User: The target is RelE, an addiction module toxin from Mycobacteriaceae, and the binder is a nanobody. RelE toxins are the poison half of toxin-antitoxin pairs and typically stop protein synthesis by cleaving messenger RNA. The sequence shown may be one domain of the protein.
Target sequence: MADRDAQPWRIELSKEVDQWLDTLPLKAKAQAVRALDLLSERGTELGMPHSRKLADRLWELRFRCERVNQRITSTVEPKRRIITLTTFGKQRNNKRKEVQRARNVLRRHRGDSR
Starting nanobody sequence: QVQLVESGGGLVQAGGSLRLSCAASGFTLSKGWTWWYRQAPGKEREWVAAISSGGGSTWYADSVKGRFTISRDNAKNTVYLQMNSLKPEDTAVYYCNVIRKIGRTLESAYWGQGTQVTVSA

Predicted starting complex, target first:
């Protein structure tokens, strides 16, 4: 109730994030939806440990998804919109590869935007 | 036009039971996720339980697992939270909340006014 007085951010799911979310068992889905709801409430005000800026216009949402330290990357658009891009489970050696992948998806998104 | 009304709260002694109801209008609960949250004074919201759109999957926070049961009656468009073996730490305002996607847009949560549950020692 109290958080309804603030204008929430609109979360738009990329195909990748949407498909991933649909495949989750209910417990894991609950954890992911909770993280996305927090992002909707806080938007750009959300900081560590829940959110971190990765690069120009590129952010990551951070949360536990069962036994996985999960990430959803995103970018901010006008009119209080947050566009999700990629999702991945954090591994010891995969951060650089996943950040580059998210940058590539962001570039495609920006090239396709009207 | 989505409207959620929680009911069934009250004062109960520790060890007792309550059944909360979340009745919806303007949205068919079987087409979305329904969640129970609770919030005690001075604390952040806590997810308590959830039921999938098809009703085949449920989720419970560790703090209530084995004591609380979520269910749905589609004919009444109502979700229930059966709370057994209540403890004073279960004291809170309980809210139901509905989340759905429209295409690839995550729709904001809809909340009711809440129903107070008070568990006396």
């Amino acid at each position: 109730m109290a958080d309804r007085d603030a204008q929430p951010w609109r979360i738009e799911l990329s195909k990748e994030v949407d498909q991933w979310l649909d495949t989750l068992p209910l417990k894991a889905k609950a954890q992911a939806v909770r993280a996305l709801d927090l992002l909707s409430e806080r938007g750009t005000e959300l900081g560590m440990p829940h959110s971190r800026k990765l690069a120009d216009r590129l952010w990551e949402l951070r949360f536990r998804c069962e036994r996985v330290n999960q990430r959803i990357t995103s970018t901010v658009e006008p009119k209080r919109r947050i566009i999700t891009l990629t999702t991945f489970g954090k591994q010891r050696n995969n951060k650089r590869k996943e950040v580059q992948r998210a940058r590539n998806v962001l570039r495609r998104h920006r090239g396709d935007s009207r | 036009q989505v409207q959620l009304v929680e009911s069934g709260g009250g004062l109960v002694q520790a060890g007792g039971s309550l059944r909360l109801s979340c009745a919806a209008s303007g949205f068919t609960l079987s087409k979305g996720w329904t969640w129970w949250y609770r919030q005690a004074p001075g604390k952040e919201r806590e997810w308590v339980a959830a039921i999938s759109s098809g009703g085949g999957s449920t989720w419970y926070a560790d703090s209530v697992k084995g004591r609380f049961t979520i269910s749905r009656d589609n004919a009444k468009n109502t979700v229930y939270l059966q709370m057994n073996s209540l403890k004073p730490e279960d004291t809170a305002v309980y809210y139901c909340n509905v989340i759905r996607k429209i295409g690839r847009t995550l729709e904001s949560a809809y909340w009711g006014q809440g129903t107070q549950v008070t568990v006396s020692a």
Which part of the target does the nanobody address, and how is this known?

Advisor: The site combines helical residues between Lys15 and Glu41, a strand at Arg10 to Glu12, and nearby loops. Its helical face mixes greasy residues (Leu26, Ala30, Val33, Leu36) with charged ones (Lys27, Arg34, Asp37, Glu41). All of this is computed, structures and outcomes alike: a model judges the interface, and nothing has been measured. Numbering runs sequentially along each chain.

User: Start with CDR1 of the nanobody. Does p.Trp35Tyr favour binding or disfavour it?

Advisor: It is predicted to disfavour it, so the starting design remains the current lead. Trp35 lies against the target's Ala30 and Val33. The model doesn't settle on a reliable placement for the Tyr35 version, so its contacts can't be compared. Tyrosine's smaller, more polar ring may cover those greasy residues less well, but that is only an inference.

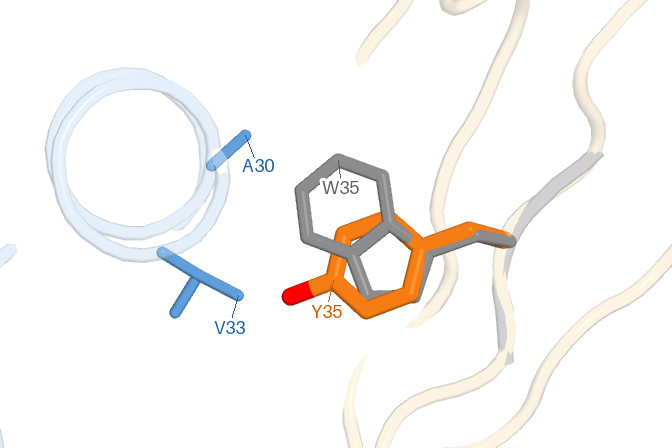
p.Trp35Tyr laid onto the earlier design's pose, old side chain gray and new one orange, with target Ala30 and Val33 in blue. In every panel, a dashed line is a polar contact in that particular model; the description keeps to bonds found in a majority of the models.

User: Now CDR3. In the computational model, does p.Thr105Pro tighten or loosen the complex with the target?

Advisor: It loosens the modelled complex, and the current lead is unchanged. Thr105 rests on the target's Arg10, between two nanobody residues, Arg104 and Leu106, whose backbones hydrogen-bond to the target's Leu13 and Ile11. Again the model gives no dependable pose for the variant. Proline is rigid and lacks a backbone N-H, so it plausibly disturbs this stretch.

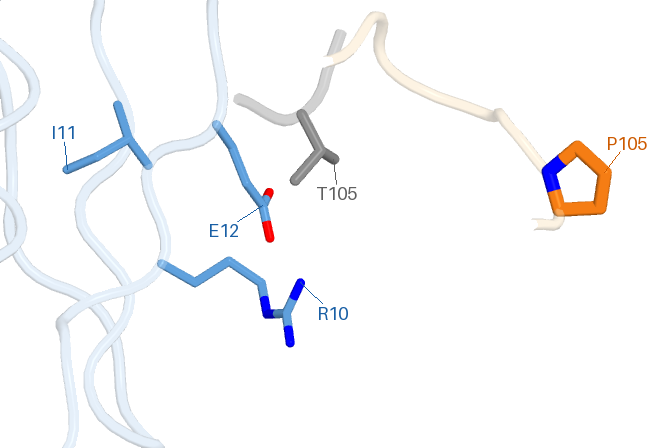
p.Thr105Pro laid onto the earlier design's pose, with target Arg10, Ile11 and Glu12.

User: Would p.Ile99Leu, also in CDR3, disrupt binding to the target?

Advisor: No, it is predicted to enhance binding, and Leu99 enters the current lead. Ile99 touches only Val33 of the target; Leu99 touches Val33 and Asp37. The pose shifts too: the nanobody's Trp33 gains Val33, Leu106 gains Leu13, and Glu107 gains Pro8. In exchange, Lys101 gives up Leu13 and its salt bridge with Asp22. Leucine is the same size as isoleucine but branches differently, which may let it fit better here.

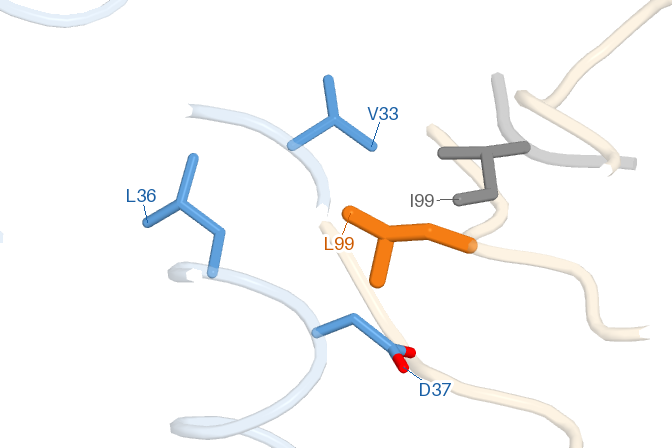
p.Ile99Leu beside target Val33, Leu36 and Asp37.

User: Over to CDR2. Does the p.Ser57Gly variant enhance binding of the binder to the target?

Advisor: No, predicted binding is essentially unaltered, so Ser57 stays in the current lead. Ser57 sits on the target's Leu26, and Gly57, with no side chain, only grazes it. Elsewhere, Glu107 loses Pro8, Ser108 loses a backbone hydrogen bond to Ser40, and Tyr110 loses Glu41. The level result suggests that the small Ser57 side chain contributes little.

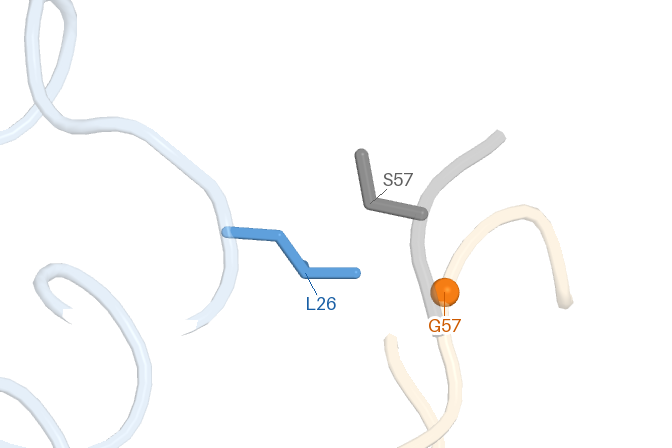
p.Ser57Gly at target Leu26.

User: How would binding to the target shift if the binder took on p.Thr105Ile?

Advisor: It would probably not shift, and the current lead keeps Thr105. Ile105 still covers the target's Arg10 and adds contact with Glu12. Nearby, Trp111 picks up Glu41 while Tyr110 lets go of it. A greasy side chain between two charged residues may have little to gain, which would explain why the extra contact brings no predicted benefit.

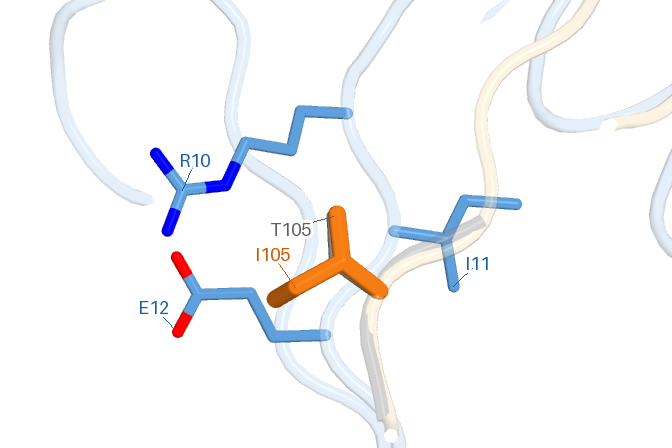
p.Thr105Ile near target Arg10, Ile11 and Glu12.

User: Next come three replacements together: p.Gly55Asp in CDR2, with p.Ile102Glu and p.Ser108Thr in CDR3. Do they favour binding or disfavour it?

Advisor: The prediction is that they favour it, and all three join the current lead. Positions 55 and 102 make no steady contact with the target before or after. Thr108 keeps what Ser108 has, a side-chain hydrogen bond to Asp37 and a backbone one to Ser40, and also rests against Ser40 and Glu41. Tyr110 gains Ala6 and Pro8, and Trp111 gains Glu41. Threonine's extra methyl group may help at 108, but the three changes aren't tested apart, so none can take the credit.

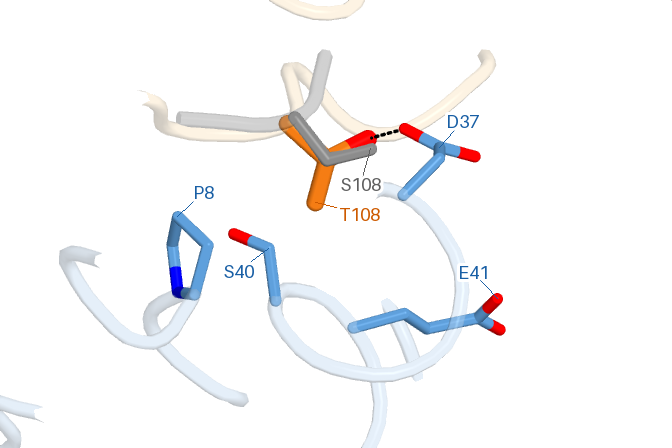
p.Ser108Thr among target Pro8, Asp37, Ser40 and Glu41.

User: In the computational model, does p.Lys101Leu in CDR3 tighten or loosen the complex with the target?

Advisor: It loosens the modelled complex by a large margin, and Lys101 stays. Lys101 forms a salt bridge with the target's Asp18; Leu101 has no steady contact at all. Trp59 gains Leu26, which evidently doesn't compensate. Leucine can't pair with an acid, so the lost charge interaction is a likely reason in this design.

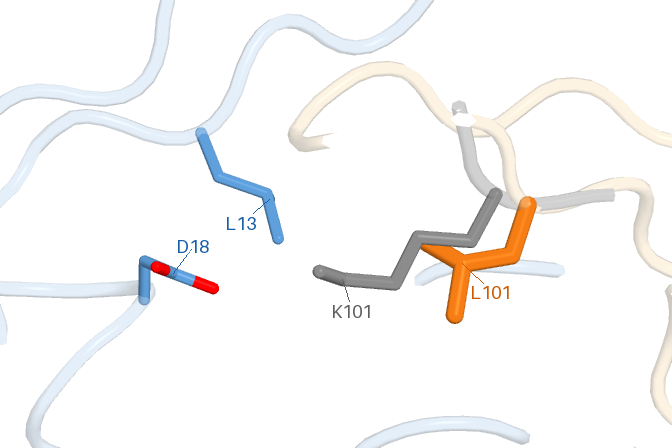
p.Lys101Leu facing target Leu13 and Asp18.

User: Would p.Trp59Ile, in CDR2, disrupt binding to the target?

Advisor: No, binding is predicted to improve, and Ile59 enters the current lead. Trp59 lies on the target's Lys27 and Ala30, whereas Ile59 lies on Leu26 and Lys27. Trp111 also gains a hydrogen bond to Glu41. A compact, greasy side chain probably suits the neighbourhood of Leu26 better than the broad indole.

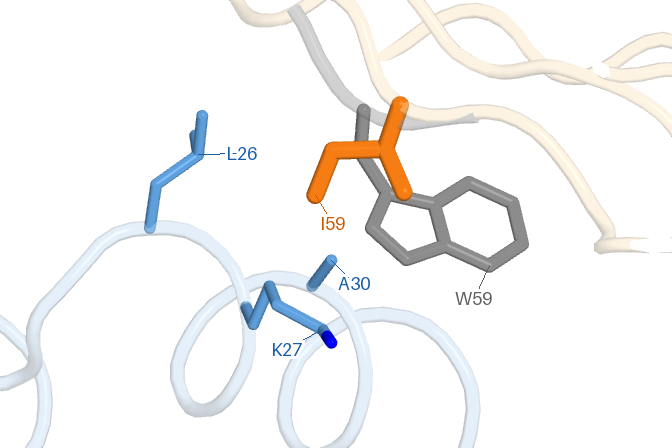
p.Trp59Ile over target Leu26, Lys27 and Ala30.

User: Does the variant carrying both p.Ser57Thr in CDR2 and p.Tyr110Ile in CDR3 enhance binding of the binder to the target?

Advisor: No, it is expected to reduce binding greatly, and neither replacement is kept. Thr57 holds on to the target's Leu26 just as Ser57 does. Tyr110 packs against Ala6, while Ile110 only skims Arg4 and Ala6. Trp111 gains a backbone hydrogen bond to Arg4, but Trp33 loses Ala30, Trp35 loses Arg34, and Arg45 loses its salt bridge with Glu41. Losing the aromatic ring at 110 may matter, though the pair can't be separated.

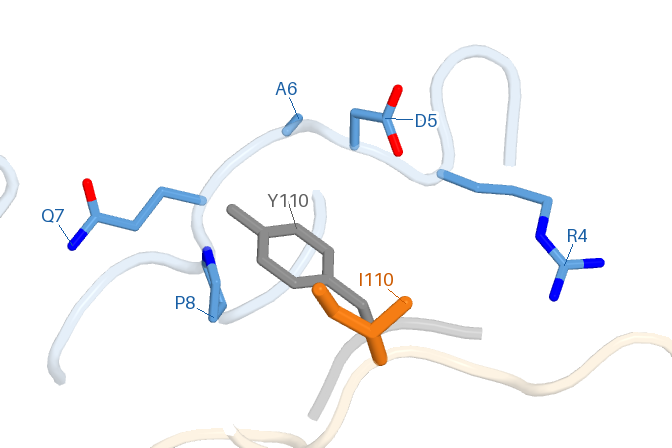
p.Tyr110Ile near target Arg4, Asp5, Ala6, Gln7 and Pro8.

User: How would binding to the target shift if the binder took on p.Ile59Glu?

Advisor: It would likely weaken a great deal, so Ile59 stays in the current lead. Glu59 touches the same target residues, Leu26 and Lys27, and the nanobody's Asp62 even gains a salt bridge with Lys27. However, Trp33 loses Ala30, Leu99 loses Leu36 and Tyr110 loses Ala6. Placing a charge against greasy Leu26 is a plausible cost, one that being near Lys27 doesn't seem to repay.

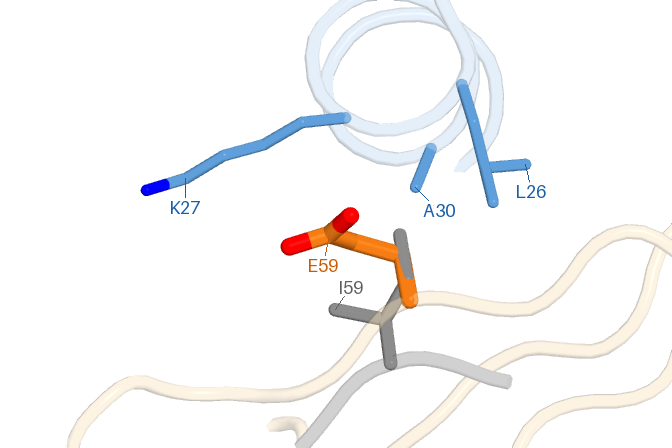
p.Ile59Glu with target Leu26, Lys27 and Ala30.

User: Does p.Leu106Pro, in CDR3, favour binding or disfavour it?

Advisor: It strongly disfavours it in the prediction, and Leu106 remains. Leu106 packs on the target's Leu13 and Leu36, and its backbone hydrogen-bonds with that of Ile11. With Pro106 the whole pose moves: the backbone bond is now with Leu13, and the side chain meets Leu13 and Asp18. Trp35 and Arg45 gain polar contacts with Asp37, but Trp33 and Trp35 both leave Ala30, and Trp35 leaves Arg34. Proline's rigidity probably doesn't suit this backbone-paired position.

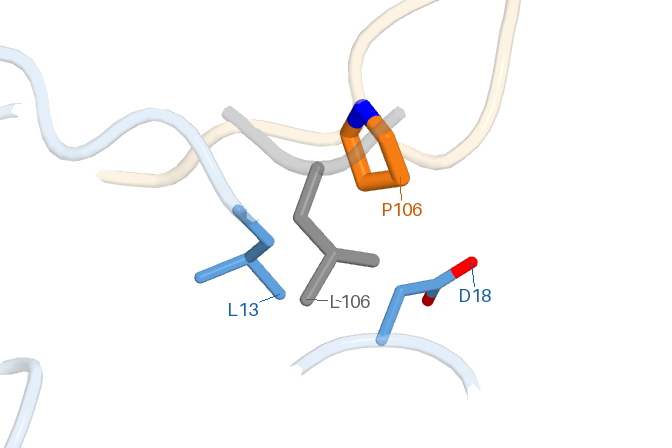
p.Leu106Pro at target Leu13 and Asp18, with the old binder laid onto the new pose.

User: In the computational model, does p.Leu99Arg tighten or loosen the complex with the target?

Advisor: It loosens the modelled complex markedly, and Leu99 is retained. Leu99 packs on the target's Val33, Leu36 and Asp37. Arg99 trades these for a salt bridge with Asp37, while Thr108 loses its hydrogen bond to that same residue and gains Pro8. Trp35 also leaves Arg34, Glu107 leaves Pro8, and Lys65 comes close to the like-charged Lys27. The new charge pair apparently doesn't make up for the lost greasy contact.

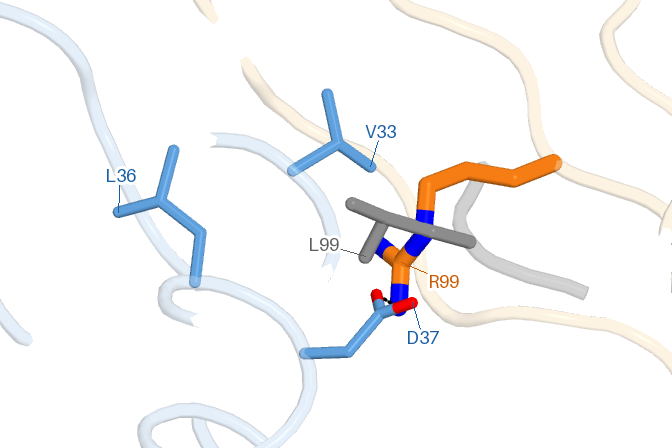
p.Leu99Arg beside target Val33, Leu36 and Asp37.

User: Would p.Trp33Phe in CDR1, combined with p.Asn97Glu and p.Tyr110Phe in CDR3, disrupt binding to the target?

Advisor: Yes, binding is predicted to be badly disrupted, and the current lead takes none of the three. Trp33 spans the target's Leu26, Lys29, Ala30 and Val33; Phe33 reaches only Leu26 and Ala30. Asn97 hydrogen-bonds to Asp37, whereas Glu97 sets a like charge near it. Tyr110 packs on Ala6, but Phe110 has no steady contact. Trp35 moves from Ala30 to Asp37, and Leu99 loses Leu36 and Asp37. Repulsion at Asp37 is a reasonable suspect, but the blame can't be divided.

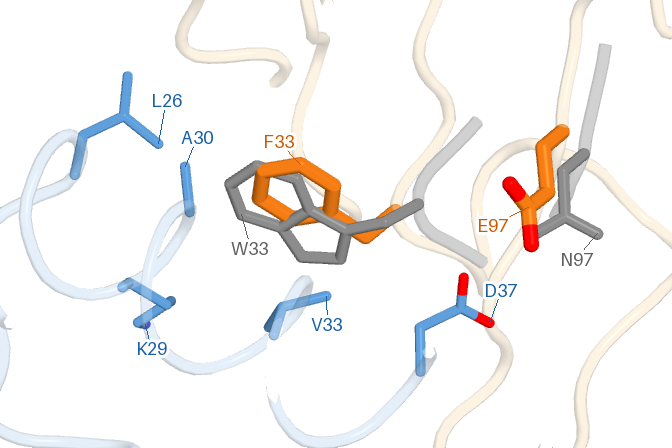
p.Trp33Phe and p.Asn97Glu with target Leu26, Lys29, Ala30, Val33 and Asp37.

User: Does the p.Leu99Phe variant enhance binding of the binder to the target?

Advisor: No, it is predicted to reduce binding severely, and Leu99 stays. Phe99 keeps the target's Val33 and Leu36 but loses Asp37. Around it, Trp33 loses Val33 and Glu107 loses Pro8. Thr108 exchanges Glu41 for packing on Asp37 and a hydrogen bond to Ser40, and Leu106 gains Ile11. The contacts are mixed and don't fully explain so large a drop; the bulkier ring may simply crowd its neighbours.

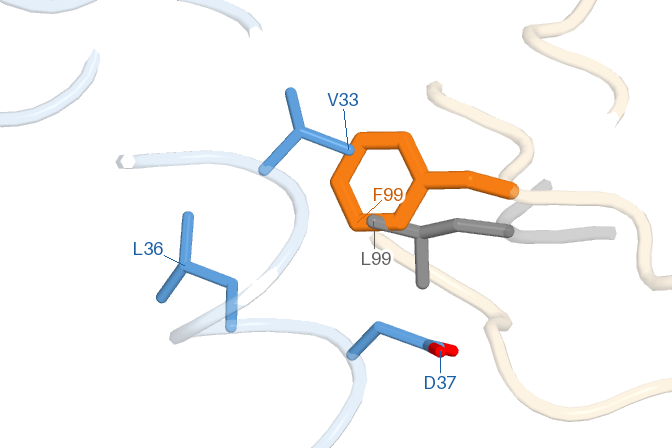
p.Leu99Phe against target Val33, Leu36 and Asp37.

User: How would binding to the target shift if the binder took on p.Thr108Phe?

Advisor: It would probably weaken sharply, so Thr108 remains in the current lead. Thr108 hydrogen-bonds to the target's Asp37 through its side chain and to Ser40 through its backbone, and packs on Ser40 and Glu41. Phe108 instead packs on Val33, Leu36, Asp37 and Ser40, without either hydrogen bond. Leu99 loses Leu36 and Asp37, and Trp33 loses Val33. Tyr37 gains a hydrogen bond to Asp37, Ile59 gains Ala30, and Leu106 gains Ile11. Phenylalanine's side chain can't hydrogen-bond as threonine's does, which may be part of the cost.

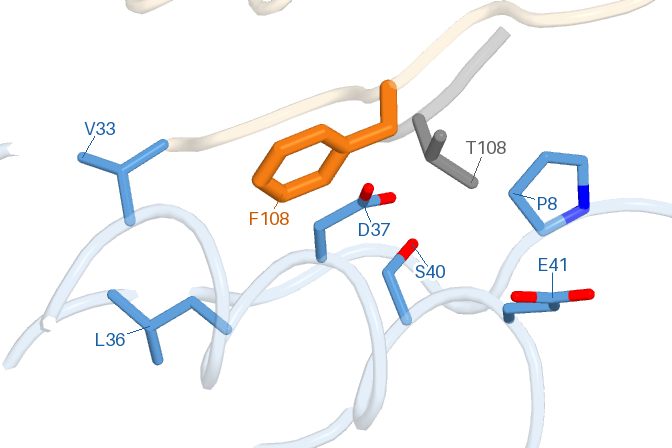
p.Thr108Phe among target Pro8, Val33, Leu36, Asp37, Ser40 and Glu41.

User: Do p.Lys101Trp and p.Glu107Phe, made together in CDR3, favour binding or disfavour it?

Advisor: They are predicted to disfavour it heavily, and both are left out. Lys101 has its salt bridge with the target's Asp18; Trp101 packs on Val33 instead. Glu107 touches Pro8 and forms a salt bridge with Arg10, while Phe107 packs on both without the charge pairing. Leu106 gains Ile11, and Arg104 loses its packing on Leu13. Two salt bridges disappear at once, a likely factor, though the replacements aren't tested singly.

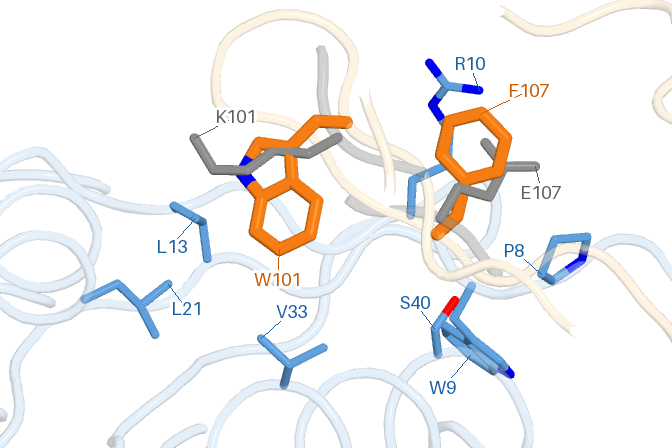
p.Lys101Trp and p.Glu107Phe near target Pro8, Trp9, Arg10, Leu13, Leu21, Val33 and Ser40.

User: In the computational model, does pairing p.Trp35Gln in CDR1 with p.Lys101Val in CDR3 tighten or loosen the complex with the target?

Advisor: It tightens the modelled complex, and both replacements enter the current lead. Trp35 packs on the target's Ala30 and Arg34; Gln35 hydrogen-bonds to Asp37 instead. Val101 makes no steady contact, so the salt bridge from Lys101 to Asp18 is gone. Ile59 gains Ala30, while Leu99 loses Leu36, Trp111 loses its hydrogen bond to Glu41, and Lys65 comes near the like-charged Lys27. Glutamine's polar side chain suits Asp37, which may outweigh the losses, but the pair is untested apart.

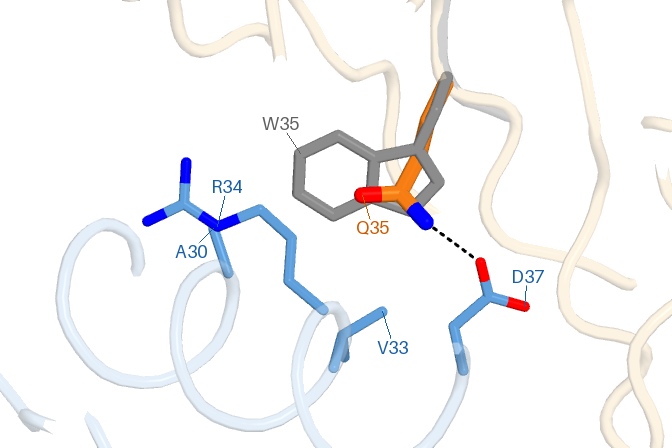
p.Trp35Gln with target Ala30, Val33, Arg34 and Asp37.

User: Which design comes out best overall, and what does this target want from a binder?

Advisor: That last pair completes the best design, which is predicted to bind far better than the starting one. It carries p.Trp35Gln, p.Gly55Asp, p.Trp59Ile, p.Ile99Leu, p.Lys101Val, p.Ile102Glu and p.Ser108Thr.
Final nanobody sequence: QVQLVESGGGLVQAGGSLRLSCAASGFTLSKGWTQWYRQAPGKEREWVAAISSGDGSTIYADSVKGRFTISRDNAKNTVYLQMNSLKPEDTAVYYCNVLRVEGRTLETAYWGQGTQVTVSA

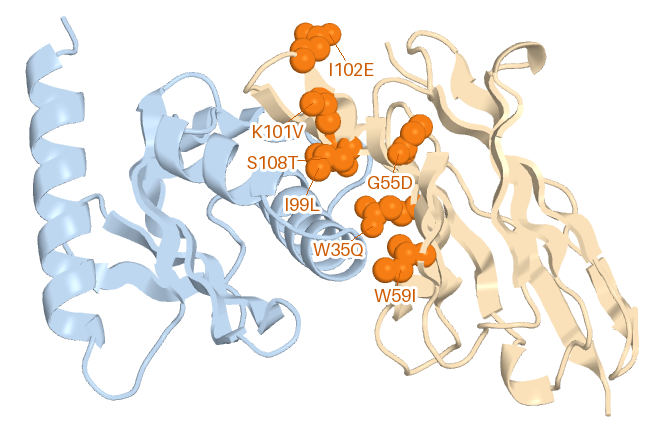
The whole final complex, target pale blue and nanobody pale orange, with the side chains that differ from the start as orange spheres.

Advisor: The predictions favour a compact, greasy side chain at two nanobody positions. At 59, isoleucine near Leu26, Lys27 and Ala30 does better than tryptophan or glutamate. At 99, leucine near Val33 and Asp37 does better than isoleucine, arginine or phenylalanine.

Asp37 of the target seems to want polar, uncharged partners: Asn97, Thr108 and, in the final design, Gln35. An acid at 97 appears only in a losing trio, so the warning against it is tentative. At 108, phenylalanine is clearly disfavoured.

Along the target strand, the predictions favour keeping Leu106 and avoiding proline at 105 and 106. Position 105 tolerates isoleucine, and 57 tolerates glycine. Keeping Trp33, Glu107 and Tyr110 looks prudent, though their replacements fail only in combinations.

Position 101 holds the subtlest lesson. Losing Lys101 is costly when leucine replaces it alone, yet valine is accepted alongside Gln35 in a later design. A salt bridge can matter in one setting and be dispensable in another.